# Nanobody variants against a homing endonuclease zinc-binding loop region

The target is the zinc-binding loop region of a homing endonuclease domain-containing protein from Rhodobacterales.

Target sequence: MSCSDFVYHDDSEEWSLNVINNHYEEARSRVSSLLERSVEDENGCRLLATQKRPKTRFRGRQVASARLVYCVVNRAVLTERTVIRHRCHNERCVNPSHLVEGSAADNKRDDWDFWANGVDYNLL

Starting nanobody, numbered sequentially like the target: EVQLVESGGGVVQPGRSLRLSCAASGFNFPGETMSWVRQAPGKGLEWIGDIWEPPWATYNPSLKSLVTISRDDSTNTLYLQMNSLRAEDTAIYYCAKHEFKNGQPFYLWGKGTLVTVSS

Structure prediction before any mutation:
């Protein structure tokens, strides 16, 4: 049986498209508020107070705060397979330049410590 | 079409300051994350920093005390302020626009502006 015979509906993709296309100004305001409440540490991480992995509710979904930040700052469409990884290895961090896209299928550990402040492979 | 044009480079003495500009056109500049990157002669690319909406900028830690990134969304212009310049700051300086295509991030590049720090 071929997978080409059915259509996937990806609720995360639909949600992120809706955020970007229809609610961007509200999302931008929420992300700005998250960043304003965060505190910068010595490594450039932006940490939200007291939560190990901060979460926020937006447009009917509770999502990791880092996922909303990444979506909005990069205008990124995020699927159910998209994982937002922390280059800094600090899961409390919401600094956009410490966030990178991965995949569940790709779920390998990378040595991102050296790159936490942001060599982007597309710059090469 | 997207265009990024850097300016403000030139020859400067060590210890001086310099401000670079990047004029952006062909896209909706407000709300887009912008970056500065440099390449010293014979070296690889070095990320300087990103800016989303002011004041939310993030910097390469080794450069953080020396640079400030800012933007003026009313004139579609990105700025890099560099202070206390050193000979090792000699490089071509590029601005870049963040993009996503097919679920992958990449950058669109300016042509660069040369900064030479010489005594």
């Amino acid at each position: 049986m071929s997978c080409s015979d059915f259509v996937y509906h990806d609720d995360s993709e639909e949600w992120s498209l809706n955020v970007i296309n229809n609610h961007y100004e509200e999302a931008r305001s929420r992300v700005s508020s998250l960043l304003e409440r965060s505190v910068e540490d010595e490594n450039g991480c932006r940490l939200l107070a007291t939560q190990k992995r901060p979460k926020t509710r937006f447009r009917g979904r509770q999502v990791a705060s880092a996922r909303l930040v990444y979506c909005v700052v990069n205008r990124a469409v995020l699927t159910e397979r998209t994982v937002i990884r922390h280059r800094c290895h600090n899961e409390r961090c919401v600094n956009p330049s410490h966030l990178v896209e991965g995949s569940a299928a790709d779920n390998k550990r990378d040595d991102w410590d050296f790159w936490a402040n942001g060599v982007d492979y597309n710059l090469l | 079409e997207v265009q990024l044009v850097e300016s403000g480079g030139g020859v400067v003495q060590p210890g001086r300051s310099l401000r670079l500009s990047c004029a952006a056109s062909g896209f909706n500049f407000p709300g887009e994350t912008m970056s500065w990157v440099r390449q010293a002669p014979g070296k690889g690319l070095e990320w300087i920093g990103d800016i989303w909406e002011p004041p939310w900028a993030t910097y390469n830690p080794s450069l953080k005390s020396l640079v400030t990134i800012s933007r003026d969304d009313s004139t579609n212009t990105l700025y890099l302020q560099m202070n206390s310049l050193r000979a090792e700051d000699t490089a071509i300086y590029y601005c870049a626009k963040h993009e996503f295509k097919n679920g992958q991030p990449f950058y669109l590049w300016g042509k660069g502006t040369l900064v030479t720090v010489s005594s």

All structures and binding effects described here are predicted by computer rather than measured at the bench.

## Round 1: Trp52→Glu

Q: What happens when the binder's CDR2 tryptophan at position 52 becomes an acidic glutamate?

A: The variant underperforms the start in silico. Neither design can be placed reliably on the target, so contacts cannot explain the difference. The start remains the incumbent, the best design so far.

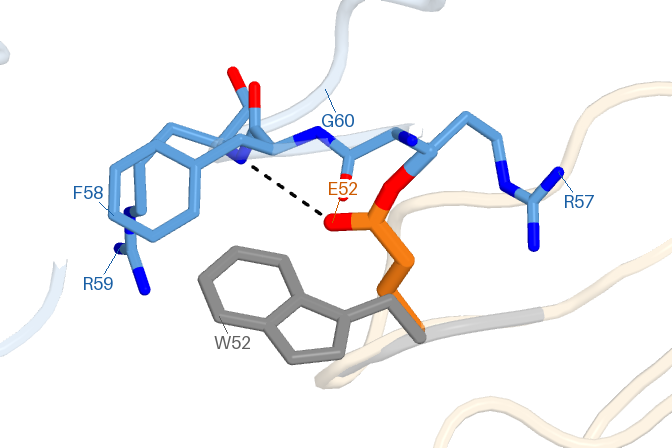
Trp52→Glu near target Arg57, Phe58 and Arg59, with the old binder laid onto the new pose (old side chain gray, new orange, target residues blue). Dashes in these pictures mark polar contacts in a single prediction; the text counts only contacts that most of the models share.

## Round 2: Phe100→His

Q: How does histidine compare with phenylalanine at position 100, in CDR3?

A: It is predicted to boost binding greatly, and the variant becomes the incumbent. A well-defined pose appears, with His100 resting against target Ala76 and Glu101 and hydrogen-bonding to the latter. Histidine keeps a flat ring but adds polar nitrogens, which probably suit a site containing a carboxylate.

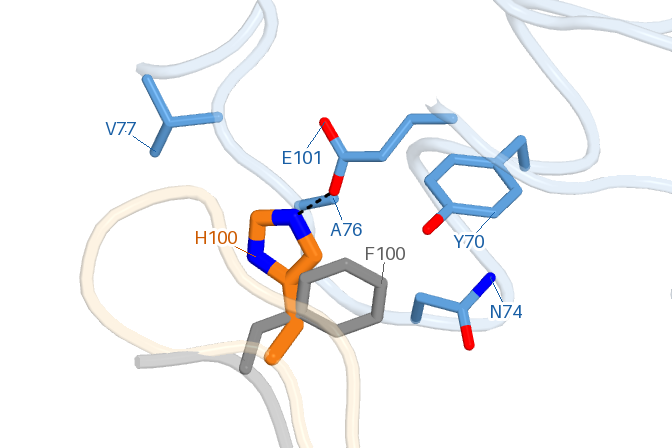
Phe100→His among target Tyr70, Asn74, Ala76 and Glu101.

## Round 3: Thr58→Ala

Q: What follows from replacing Thr58 in CDR2 with alanine?

A: The design is less likely to bind, by the model, and threonine stays. Thr58 hydrogen-bonds to target Asn95 and lies against both Asn95 and Ser97. Alanine only grazes them, and the pose shifts, plausibly because both the hydroxyl and some bulk are gone.

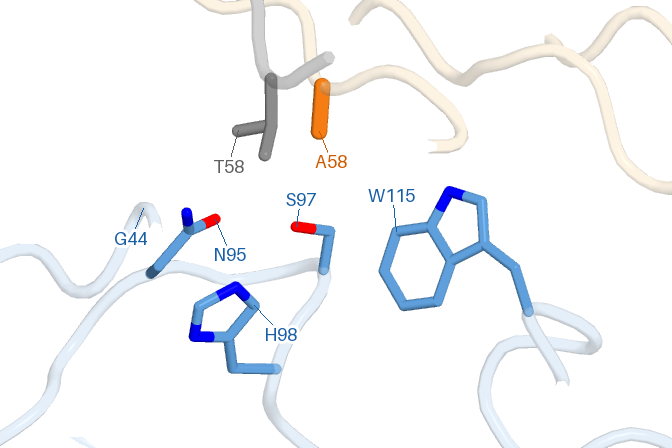
Thr58→Ala beside target Asn95 and Ser97.

## Round 4: Asp50→Glu, Trp52→Tyr and Tyr107→Phe

Q: What do Asp50→Glu and Trp52→Tyr in CDR2 do together with Tyr107→Phe in CDR3?

A: The result is expected to be a much weaker binder, and none is adopted here. In the incumbent, Asp50 hydrogen-bonds to target Ser97, and binder Tyr107 touches target Leu123. Binder Trp52 covers a largely nonpolar helical patch of target Arg28, Val31, Leu35, Val72 and Val73. The variant has no dependable pose, and this round cannot apportion the blame.

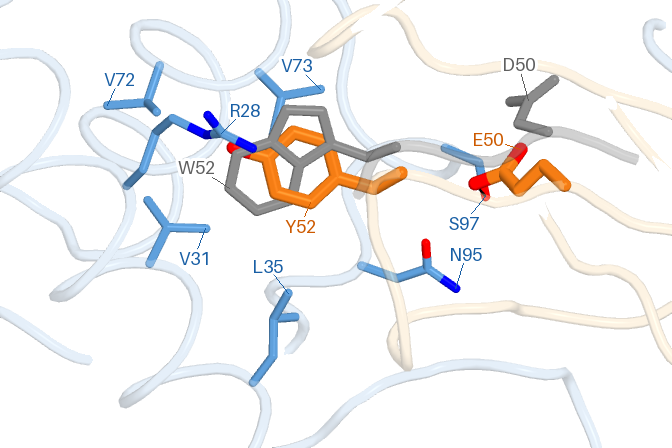
Trp52→Tyr and Asp50→Glu with target Arg28, Val31, Leu35, Val73 and Ser97.

## Round 5: Trp56→Tyr

Q: How does tyrosine fare in place of another CDR2 tryptophan, Trp56?

A: It is far inferior by the score. Trp56 leans on target Leu35, Glu36 and Arg46, whereas tyrosine trades Glu36 for Pro96 as the pose shifts. In CDR3, binder His98 loses its hydrogen bond to target Asn74, and binder His100 loses its contact with target Ala76 and its bond to Glu101. These distant losses may account for much of the cost.

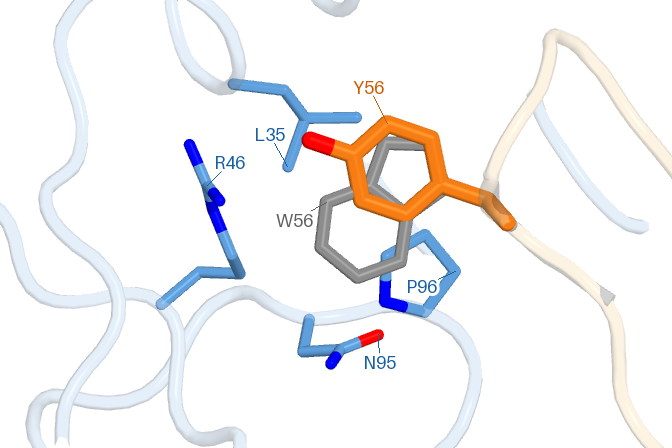
Trp56→Tyr near target Leu35, Arg46 and Pro96, with the old binder laid onto the new pose.

## Round 6: His100→Gly

Q: What if His100 in CDR3 becomes glycine?

A: Predicted binding diminishes sharply, and the pose becomes uncertain. Glycine has no side chain to meet target Ala76 or hydrogen-bond to Glu101, and it may also loosen the loop. This suggests that the gain in round 2 comes from what histidine supplies, beyond simply removing phenylalanine.

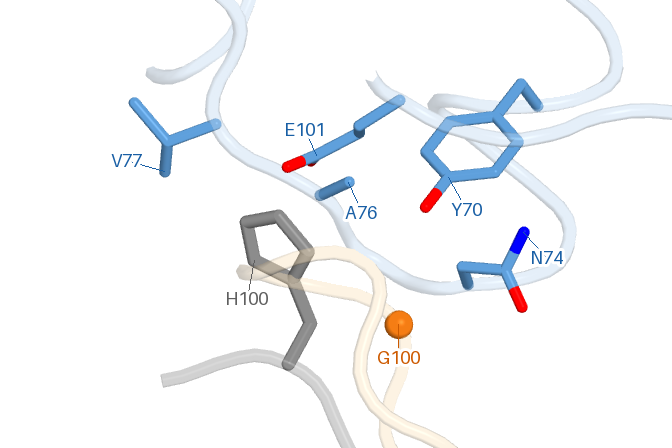
His100→Gly with target Tyr70, Asn74, Ala76 and Glu101.

## Round 7: Trp56→Thr

Q: What does a small, polar threonine do at CDR2 position 56?

A: It underperforms the incumbent by a wide margin in silico, with no reliable placement on the target. Threonine is probably too short to replace the broad face that tryptophan presents to target Leu35, Glu36 and Arg46.

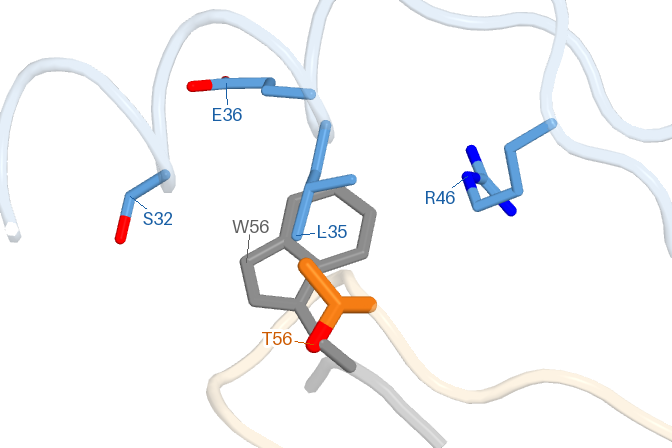
Trp56→Thr beside target Leu35, Glu36 and Arg46.

## Round 8: Glu53→Ser

Q: How does the design respond when Glu53 in CDR2 becomes serine?

A: By the model, it is much less likely to bind. Glu53 lies along target Arg28, forms a salt bridge with it and hydrogen-bonds to target Ser32. Serine has neither the charge nor the reach, which may be why no convincing pose remains.

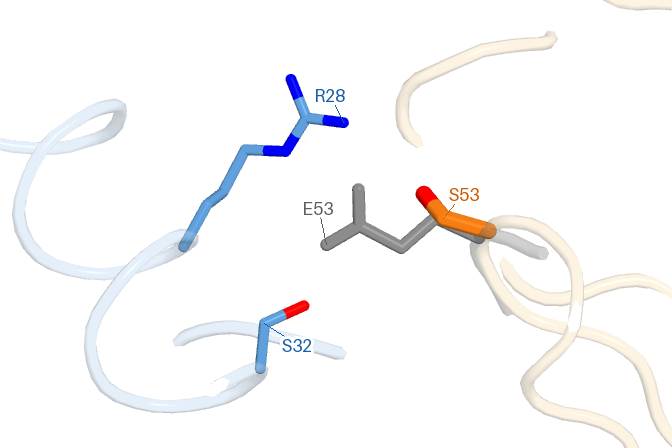
Glu53→Ser near target Arg28 and Ser32, with the variant laid onto the earlier design's pose.

## Round 9: Trp52→Ile

Q: What comes of putting isoleucine, another hydrophobic residue, at CDR2 position 52?

A: A far weaker binder is expected, and its pose is unresolved. Tryptophan spans target Arg28, Val31 and Leu35 as well as Val72 and Val73. A compact, branched side chain presumably cannot cover so wide a patch.

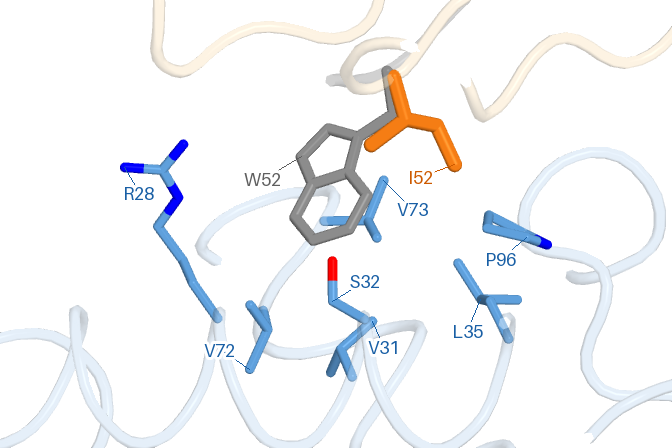
Trp52→Ile among target Arg28, Val31, Leu35, Val72 and Val73, with the variant laid onto the earlier design's pose.

## Round 10: Glu53→His

Q: What about histidine in place of Glu53 in CDR2?

A: This mutation is predicted to diminish binding. Histidine still touches target Arg28, but without the salt bridge or the bond to Ser32. In the shifted pose, binder Trp52 gains a hydrogen bond to target Tyr24, while binder Asp50 and Thr58 lose theirs to target Ser97 and Asn95. Taken with serine, this suggests that the negative charge matters.

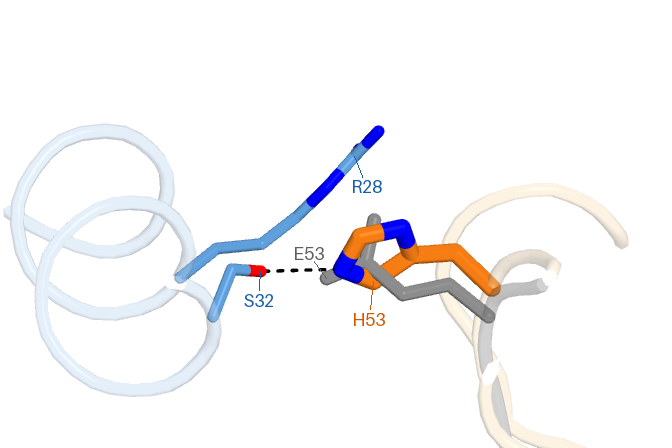
Glu53→His beside target Arg28 and Ser32.

## Round 11: Thr58→Ile

Q: How does isoleucine, branched like threonine, do at CDR2 position 58?

A: By the score it is greatly inferior, and the binder has no settled pose. Isoleucine cannot make threonine's hydrogen bond to target Asn95, and it brings nonpolar bulk toward Asn95 and Ser97. With both a smaller and a larger nonpolar residue falling short, the hydroxyl looks important.

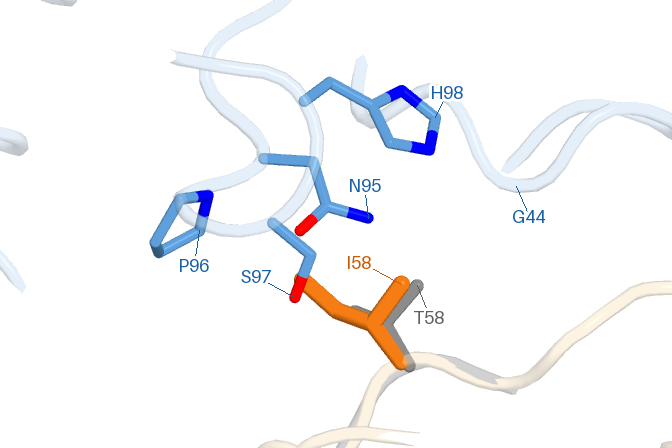
Thr58→Ile near target Asn95, Pro96 and Ser97, with the variant laid onto the earlier design's pose.

## Round 12: Trp52→Val

Q: What is the effect of valine at CDR2 position 52?

A: The variant underperforms heavily in silico and cannot be positioned with confidence. Valine offers even less surface than isoleucine to the patch around target Val31, Leu35 and Val73, supporting the idea that hydrophobicity alone is insufficient here.

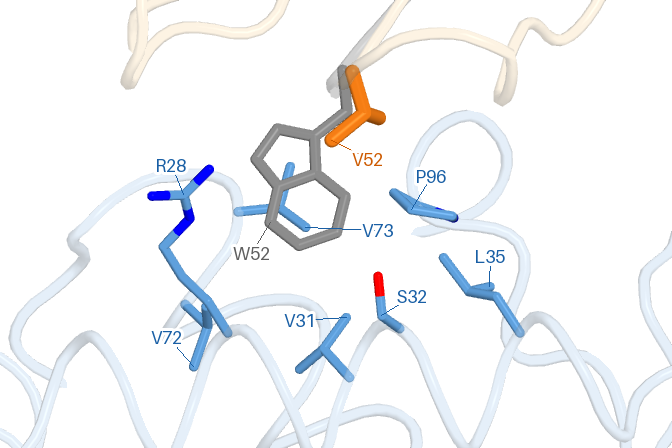
Trp52→Val among target Arg28, Val31, Leu35 and Val73, with the variant laid onto the earlier design's pose.

## Round 13: Trp56→Phe

Q: How does phenylalanine fare in place of Trp56 in CDR2?

A: The design is expected to be a much stronger binder, and it becomes the incumbent, carrying Phe56 and His100. Phenylalanine keeps tryptophan's contacts with target Leu35, Glu36 and Arg46. Binder His100 now settles against target Asn74 instead of Glu101, though it still hydrogen-bonds to Glu101, and binder His98 loses its bond to target Asn74.

These contacts do not readily explain so large a gain. Perhaps a plain ring fits more comfortably than tryptophan, while tyrosine's hydroxyl disturbs the fit and threonine covers too little.

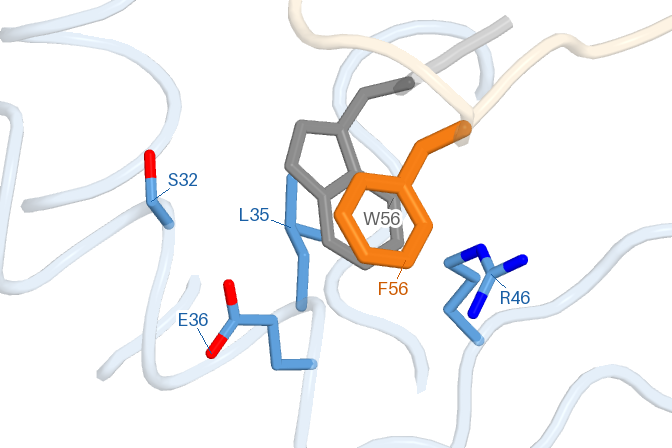
Trp56→Phe with target Ser32, Leu35, Glu36 and Arg46.

## Round 14: Gly103→His, Pro105→Arg and Tyr107→Phe

Q: What happens when CDR3 takes Gly103→His, Pro105→Arg and Tyr107→Phe at once?

A: The combination outperforms the incumbent in silico, and all three are carried forward. Where Gly103 only brushes target Glu101, His103 presses against it and forms a hydrogen bond. Binder Phe107 meets target Leu123, whereas Tyr107 has no consistent contact in the round 13 design. Binder Pro105 also lacks a steady partner, and arginine there sits near target Arg87, a potentially repulsive pairing. The new contacts may outweigh that repulsion, but no single mutation can be credited.

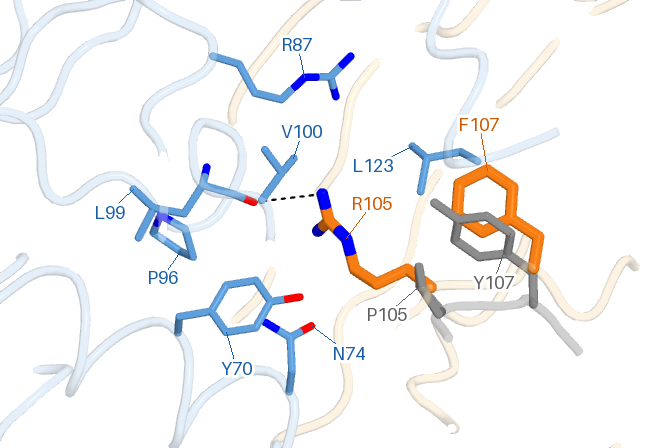
Pro105→Arg and Tyr107→Phe with target residues including Arg87 and Leu123.

## Round 15: Phe56→Ile, His100→Ala and His103→Ser

Q: What results from combining Phe56→Ile in CDR2 with His100→Ala and His103→Ser in CDR3?

A: Binding is predicted to diminish greatly, so the incumbent stands. Ile56 keeps target Leu35 and Arg46 but loses Glu36. Binder Ala100 merely skims target Asn74 and Arg75, without histidine's hydrogen bonds to Tyr70 and Glu101, and binder Ser103 finds no lasting contact. The pose shifts, separating binder Phe107 from target Leu123 and binder Arg105 from target Arg87. Losing both bonds to Glu101 is a plausible cause, though the mutations are not tested separately.

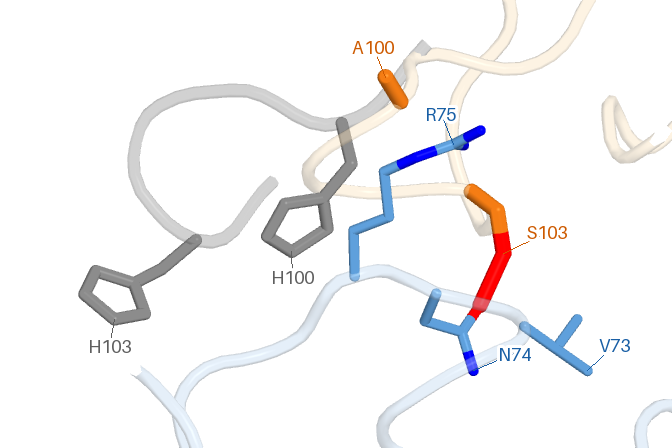
His100→Ala and His103→Ser near target Val73, Asn74 and Arg75, with the old binder laid onto the new pose.

## Round 16: Asp50→Glu

Q: What does lengthening Asp50 in CDR2 to glutamate do on its own?

A: The variant is far less likely to bind, by the model, and aspartate stays. Glu50 keeps the hydrogen bond to target Ser97 and nestles against it, but the pose moves. Binder Glu53, Thr58 and His100 gain hydrogen bonds to target Ser32, Ser97 and Arg75, respectively. However, His100 loses its bond to target Tyr70 and its close fit against Tyr70 and Asn74. The extra carbon may displace the binder in a way that new hydrogen bonds cannot offset.

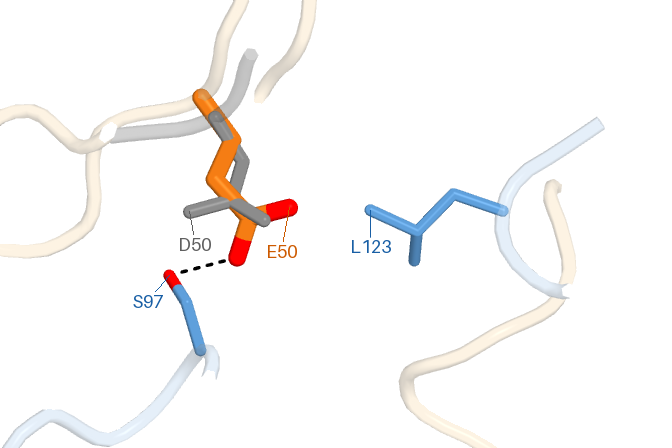
Asp50→Glu with target Ser97 and Leu123.

## The resulting design

The best design overall comes from round 14 and is far superior to the start by the score. It carries Trp56→Phe, Phe100→His, Gly103→His, Pro105→Arg and Tyr107→Phe, and its interface is predicted with confidence.

Final sequence: EVQLVESGGGVVQPGRSLRLSCAASGFNFPGETMSWVRQAPGKGLEWIGDIWEPPFATYNPSLKSLVTISRDDSTNTLYLQMNSLRAEDTAIYYCAKHEHKNHQRFFLWGKGTLVTVSS

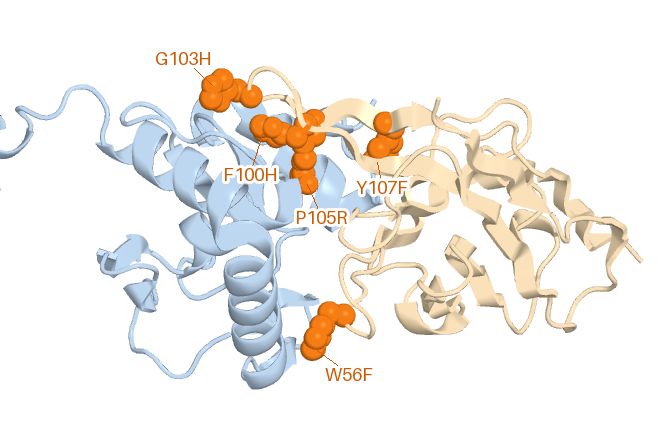
The whole final complex, with the target pale blue, the binder pale orange and side chains that differ from the start as orange spheres.

## What this target wants from a binder

In CDR2, the predictions favor a broad tryptophan at 52 over target Arg28, Val31, Leu35 and Val73, and phenylalanine at 56 against target Leu35, Glu36 and Arg46. Around these rings they favor specific polar partners: glutamate at 53 for target Arg28, a short aspartate at 50 for target Ser97, and threonine at 58 for target Asn95.

In CDR3, they favor histidine at 100, hydrogen-bonding to target Tyr70 and Glu101. Binder His103, Arg105 and Phe107 are supported only as a group. Other modelled contacts remain untested, including binder Leu45 against target Leu124, binder Trp47 against target Phe114 and Leu123, and salt bridges from binder Glu32 and Lys64 to target Arg75 and Glu40.

The predictions argue against smaller aliphatic or acidic residues at 52, tyrosine or threonine at 56, and nonpolar residues at 58. They also disfavor removing the charge at 53, lengthening the acid at 50, or giving up the polar ring at 100.